# Shaping a minibinder against a bacterial N-acetyltransferase domain

The target is a bacterial protein containing an N-acetyltransferase domain. Its site brings together a stretch of helix, neighbouring strands joined by a short turn, and a nearby loop.

Target sequence: MARDRLPVRSLREEDLAAVVRIDRKLTGFDRSAYYAAKFREVLVESGIRVSLVAEEDGIVNGFIMARVDFGEFGQVETSAVIDTIGVHPAFGGSGIGHALLSQLLLNLSTLQVETVLVQLSQENFTLQRFLHARGFVQSQRLVLAREIR

The starting minibinder, 63 residues long: SQEFIRIELRRLFRLMKKVKGNEEARKELREIIEILLDGDIEEYKKRLQKFLKKHLKPYAKEF

Predicted complex (target, then binder):
């Protein structure tokens, strides 16, 4: 019975070390400074907290960090952005990523968020395939860049 | 390896259930799980052996 599901709960400040650990196993880099800033963004500066972790017996083994954007560019449509998602590789294939995403989507639906956007590392093919399998498609937005000299 | 870590994790979560009600033991076991998840296999093995001697040795000696 694989229904002994890992509890999905709200992200807390004390989860930082676990999130950095998971990210290090996924990327090979220590991105502590990035995640410290991101935690502040999603827990303190965001008006709505939607970020989640998967936890079993006090062990965080997956996370999804997201924020809700209200009316960017003057639009009335409310959207959310997933900034990062990760599952410790030792828990891969156990349904943790699905549980995290499903709970996030349910919570966003309850908040009447109409669209969720995802920001990914381009090297994260596993996450890209996971999201595509769950209905994510390339958005209609273009990102254009120009160097400043 | 990931297979080794997965097998060990199953054993450790079973052990977590065995020490249910002993919060000191559960806290120490969480630390050991974190070390395994970090991939420090040598430190994991050392801490697990110490944990078993401290918290489960009297139980095992009754057999």
């Amino acid at each position: 019975m694989a229904r002994d599901r890992l509890p999905v709960r709200s992200l807390r400040e004390e989860d930082l070390a676990a999130v950095v650990r998971i990210d290090r196993k996924l990327t090979g880099f220590d991105r502590s400074a990035y995640y410290a800033a991101k935690f502040r963004e999603v827990l303190v500066e965001s008006g709505i907290r939607v970020s989640l972790v998967a936890e079993e017996d006090g062990i965080v083994n997956g996370f999804i960090m997201a924020r809700v954007d209200f009316g960017e560019f003057g639009q009335v449509e409310t959207s959310a952005v997933i900034d990062t998602i990760g599952v410790h590789p030792a828990f891969g294939g156990s349904g943790i990523g699905h549980a995290l995403l499903s709970q996030l989507l349910l919570n966003l639906s309850t908040l009447q968020v109409e669209t969720v956007l995802v920001q990914l590392s381009q090297e994260n093919f596993t996450l890209q395939r996971f999201l595509h399998a769950r209905g994510f498609v390339q958005s209609q937005r273009l990102v254009l860049a120009r160097e400043i000299r | 390896s990931q297979e080794f870590i997965r097998i060990e994790l199953r054993r450790l979560f079973r052990l977590m259930k065995k020490v249910k009600g002993n919060e000191e033991a559960r806290k120490e076991l969480r630390e050991i799980i974190e070390i395994l998840l970090d991939g420090d296999i040598e430190e994991y093995k050392k801490r697990l052996q110490k944990f078993l001697k401290k918290h489960l040795k009297p139980y095992a000696k009754e057999f």

On the target, the helix contributes A18, R21, I22 and K25, the strands and turn run from E56 to V60, and the loop carries H88, P89, A90 and F91. All structures and effects on binding here are computed, not measured. Each design is compared with the parent sequence, meaning the best design so far.

## The binder's helices

The starting binder has no reliable placement on the target. What does R6K, in its first helix, do?

Result: Predicted affinity is essentially unchanged. One positive side chain replaces another, the placement stays uncertain, and R6 is retained.

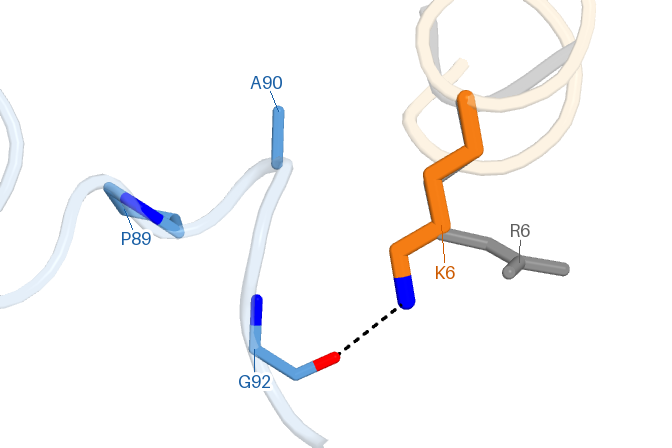
R6K near target P89, A90 and G92, with the old side chain in gray, the new one in orange and target residues in blue. The close-ups each come from a single predicted structure, whose polar contacts are dashed; some don't hold up in repeat predictions, and the text doesn't count them.

What about E34W, in the second helix?

Result: Predicted affinity rises sharply, and this design becomes the parent sequence. The binder now takes a definite position, with W34 against target A18, R21 and I59. The broad indole ring probably suits these nonpolar side chains and the hydrocarbon stem of arginine better than glutamate does.

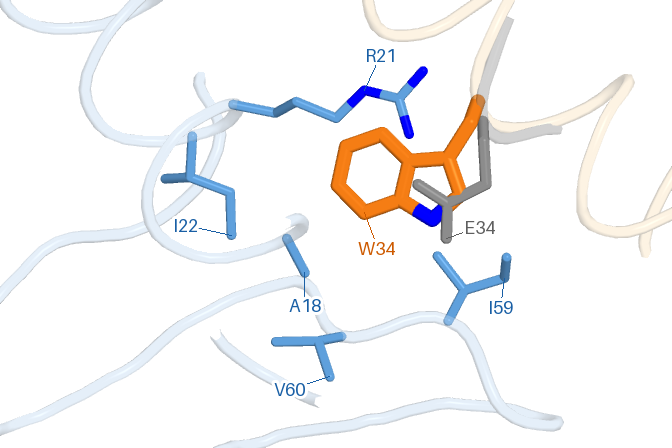
E34W with target A18, R21, I22, I59 and V60.

How does another aromatic substitution, L9F, fare?

Result: This is a far poorer predicted binder. L9 rests against target F91, whereas the phenylalanine variant cannot be placed reliably. The larger, stiffer ring may not fit the space that leucine occupies.

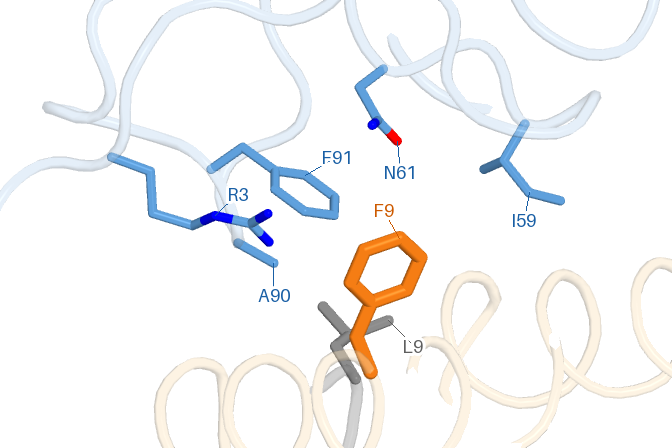
L9F with target I59, N61, A90 and F91.

What follows from D38P in the second helix?

Result: Predicted affinity falls steeply. D38 forms a salt bridge with target R21, and with proline the docking becomes uncertain. Proline removes both the negative charge and a backbone hydrogen-bond donor, so the lost pairing, a distorted helix or both could be responsible.

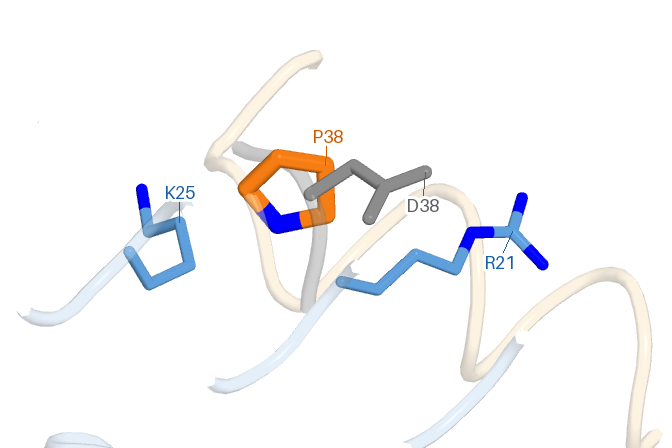
D38P laid onto the earlier design's pose, beside target R21 and K25.

And one position earlier, what does L37Q do?

Result: The design is a much poorer predicted binder. L37 lies against target H88 and F91 and makes a backbone hydrogen bond to H88. With glutamine, no dependable arrangement emerges, perhaps because its polar amide is costly to bury beside those rings.

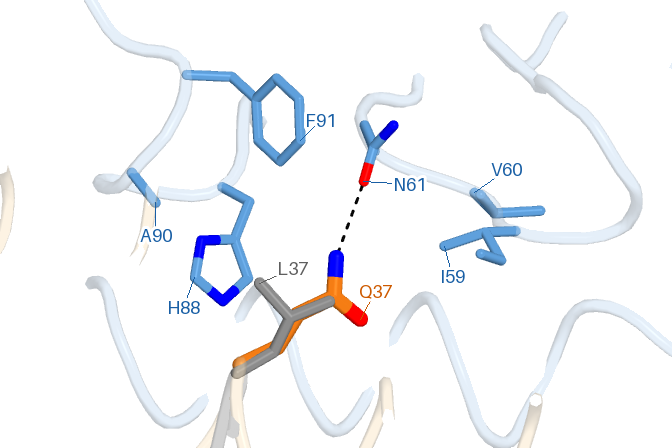
L37Q with target I59, V60, H88 and F91.

## Around the target's strands and helix

What happens when W34F exchanges one aromatic ring system for another?

Result: Predicted affinity falls a long way. W34 spans target A18, R21 and I59, but phenylalanine leaves the binder without a clear position. Aromatic character alone seems insufficient, and the reach of the larger indole probably matters.

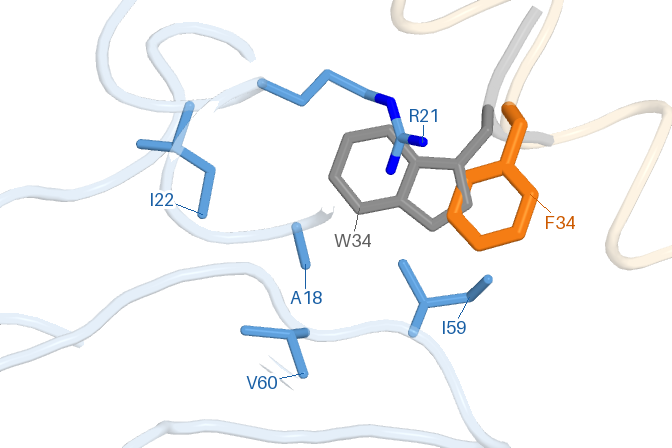
W34F with target A18, R21, I22, I59 and V60.

Back in the first helix, how does F13L compare?

Result: It makes a far poorer predicted binder. F13 covers target E56, D57, I59 and F91, reaching from the strands to the loop. The leucine variant has no convincing placement, suggesting that a smaller, branched side chain cannot cover the same surface.

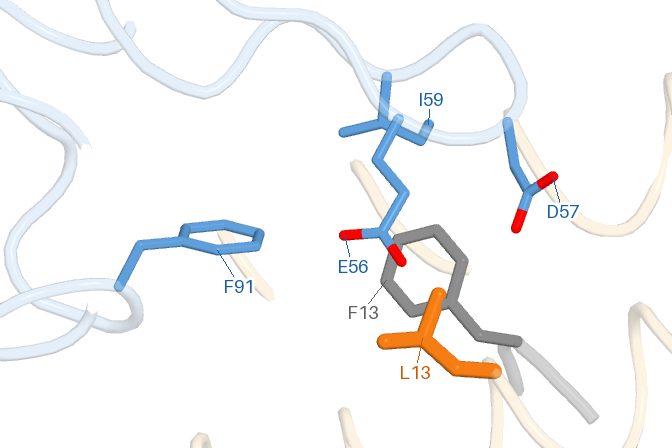
F13L with target E56, D57, I59 and F91.

What is the effect of R30T?

Result: Predicted affinity falls. R30 hydrogen-bonds to the backbone of target D57 and lies along G58 and I59. Threonine keeps only the I59 contact, and binder R26 also loses its salt bridge to target D57. Arginine's length apparently helps hold the second helix against this turn.

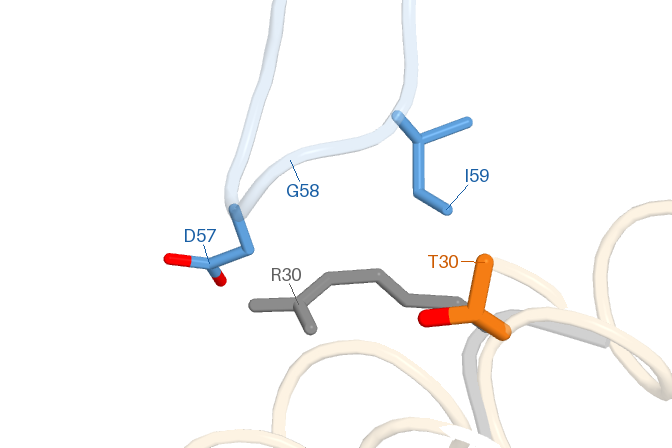
R30T with target D57, G58 and I59.

In the binder loop after that helix, what does G39S change?

Result: Predicted affinity holds about level, so G39 stays. Glycine only grazes target K25, while serine hydrogen-bonds to it. A new bond need not bring a gain, possibly because water serves both partners about as well.

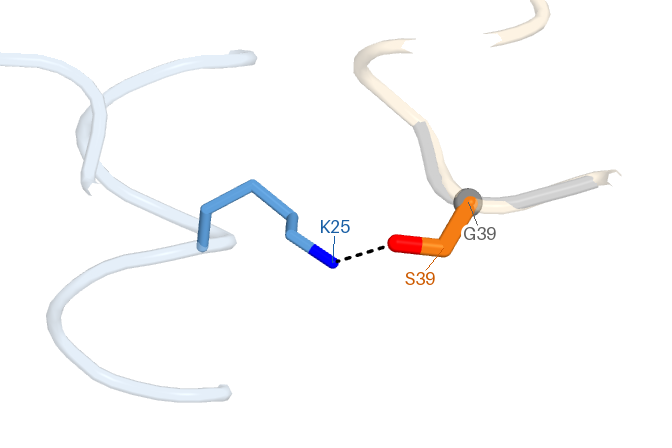
G39S beside target K25.

How does tyrosine behave at position 34, in W34Y?

Result: The design is a poorer predicted binder than the parent sequence. Y34 keeps the contacts with target A18, R21 and I59 and adds a hydrogen bond to the V60 backbone. That bond may explain why tyrosine costs less than phenylalanine, though it seems not to replace tryptophan's broader surface.

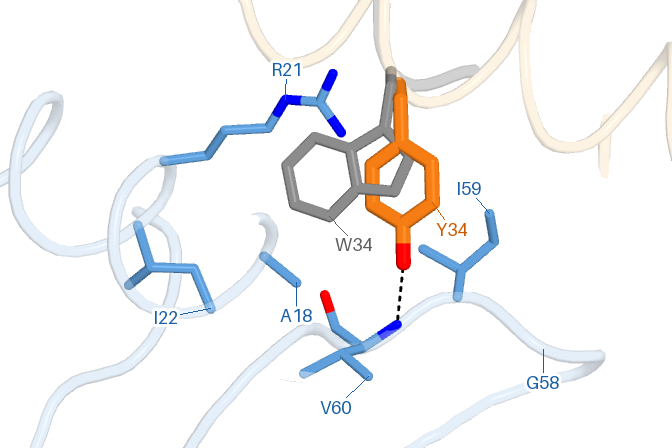
W34Y with target A18, R21, I59 and V60.

What does an amide do at position 13, in F13N?

Result: Predicted affinity falls heavily. Where F13 meets target E56, D57, I59 and F91, asparagine leaves the whole interface uncertain. Since nonpolar leucine and polar asparagine both fare badly, the position appears to need a large, flat ring.

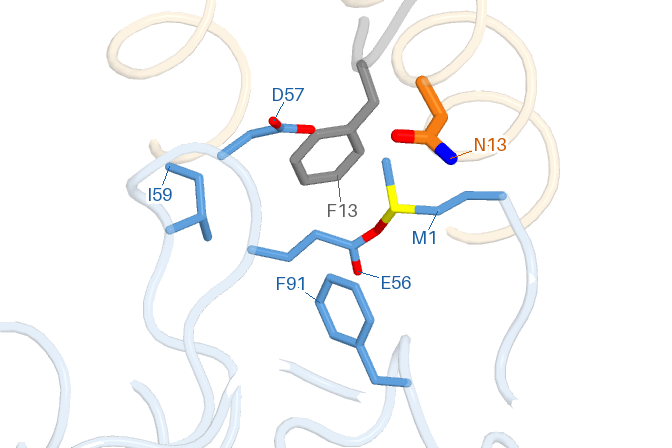
F13N with target E56, D57, I59 and F91.

## The binder's amino terminus and helical faces

Near the start of the binder, what comes of Q2M?

Result: Predicted affinity rises, and M2 joins W34 in the parent sequence. Glutamine merely brushes target P89 and A90, whereas methionine settles against both, and binder R6 gains packing against A90. A flexible, nonpolar side chain plausibly suits this small hydrophobic patch.

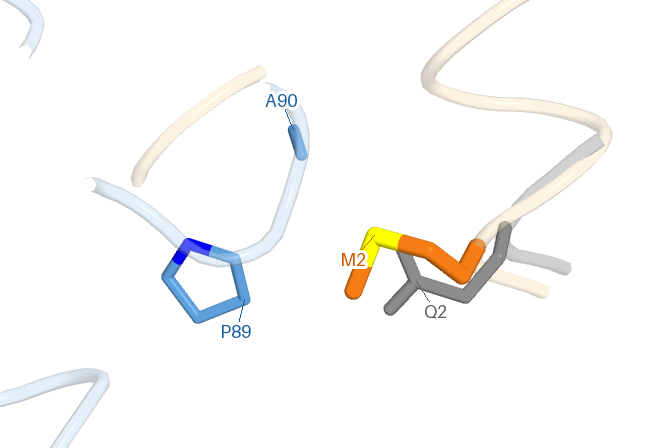
Q2M beside target P89 and A90.

With M2 in place, how does W34Y fare?

Result: Predicted affinity falls again. In this parent sequence, W34 touches target A18, R21, I22 and I59. Tyrosine keeps R21 and I59 and hydrogen-bonds to the V60 backbone, while binder D38 gains packing against target R21. These additions apparently do not offset the lost coverage of A18 and I22.

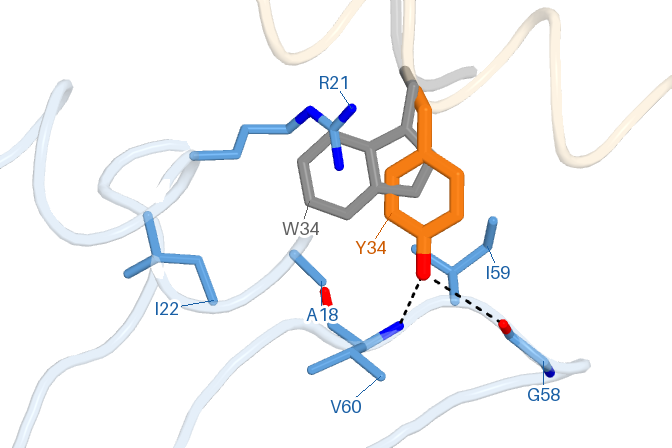
W34Y with target A18, R21, I22, I59 and V60.

What does R10P do within the first helix?

Result: This is a better predicted binder, and P10 is carried forward. Neither arginine nor proline has a lasting contact with the target here, and binder R6 loses a hydrogen bond to the backbone of target A90. The contacts do not explain the gain, which is unusual for a residue that tends to disrupt helices.

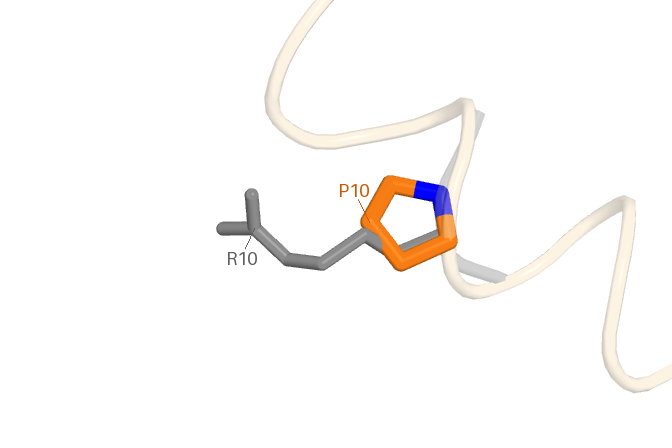
R10P, with no target residue close enough to be drawn.

In the same helix, what is the effect of F4Y?

Result: There is no appreciable change in predicted affinity, and F4 remains. Neither ring engages the target steadily, so the added hydroxyl presumably has no partner there.

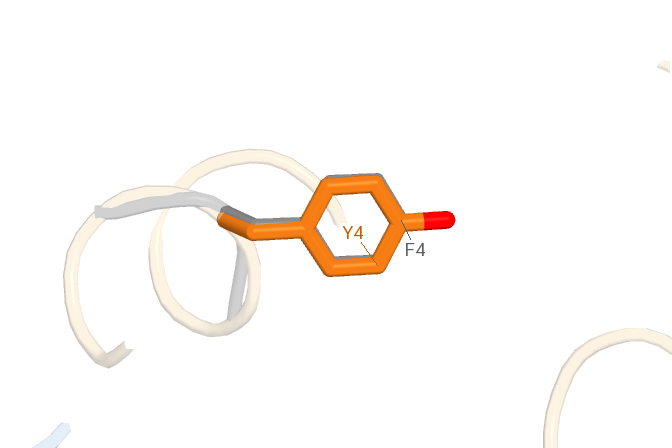
F4Y, with no target residue near enough to show.

How does alanine fare at position 37, in L37A?

Result: Predicted affinity falls sharply. Leucine's packing against target H88 and F91 and its backbone hydrogen bond to H88 give way to glancing contacts with K25, H88, A90 and F91. Elsewhere, binder L9 gains target A90 as binder R6 loses it, W34 trades target A18 for V60, and binder D38 gains a backbone hydrogen bond to target K25. Together with L37Q, this suggests that the position needs both bulk and nonpolar character.

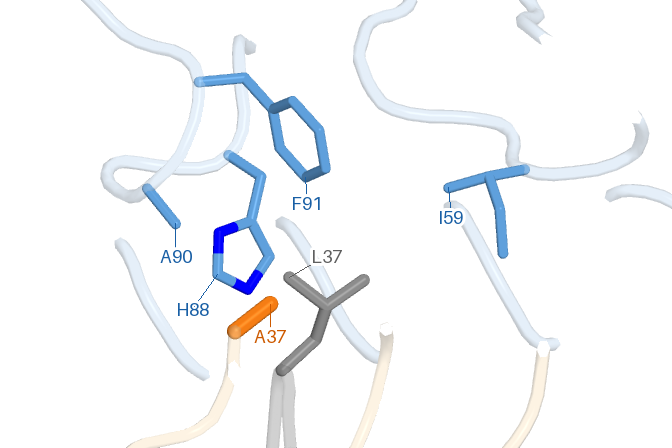
L37A with target I59, H88, A90 and F91.

## The whole interface

The best design carries Q2M, R10P and E34W. It is a far better predicted binder than the start, with a confidently modelled interface.

Its sequence: SMEFIRIELPRLFRLMKKVKGNEEARKELREIIWILLDGDIEEYKKRLQKFLKKHLKPYAKEF

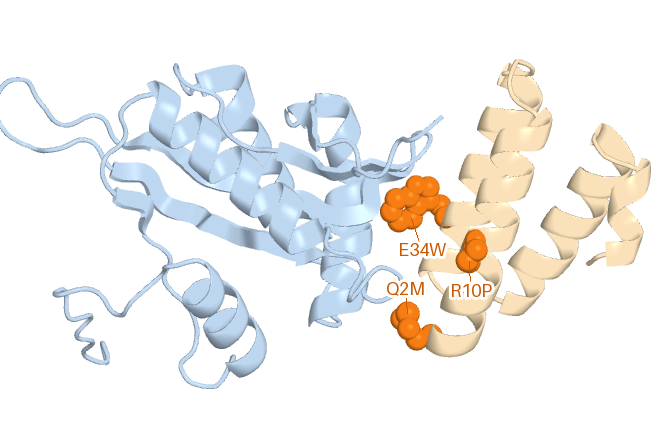
The final complex, with the target in pale blue, the binder in pale orange and the side chains that differ from the start as orange spheres.

What, then, does this target want? The predictions favor a hydrophobic binder face built around target I59 and F91. Tryptophan at binder position 34 reaches from the strand to the helix, phenylalanine at 13 spans the strands and loop, and leucines at 9 and 37 meet F91. Methionine at 2 extends this face to target P89 and A90. Binder I5, M16 and I33 also touch the target, though no mutation tests them.

Around that face, the predictions favor keeping R30 against the backbone of target D57 and D38 opposite target R21, while the untested R26 adds a salt bridge to D57. Proline at 10 is favored without an evident contact to explain it. They argue against smaller side chains at 13, 30, 34 and 37, an amide at 13 or 37, a bulkier ring at 9 and proline at 38, and against giving up broad packing for an extra hydrogen bond.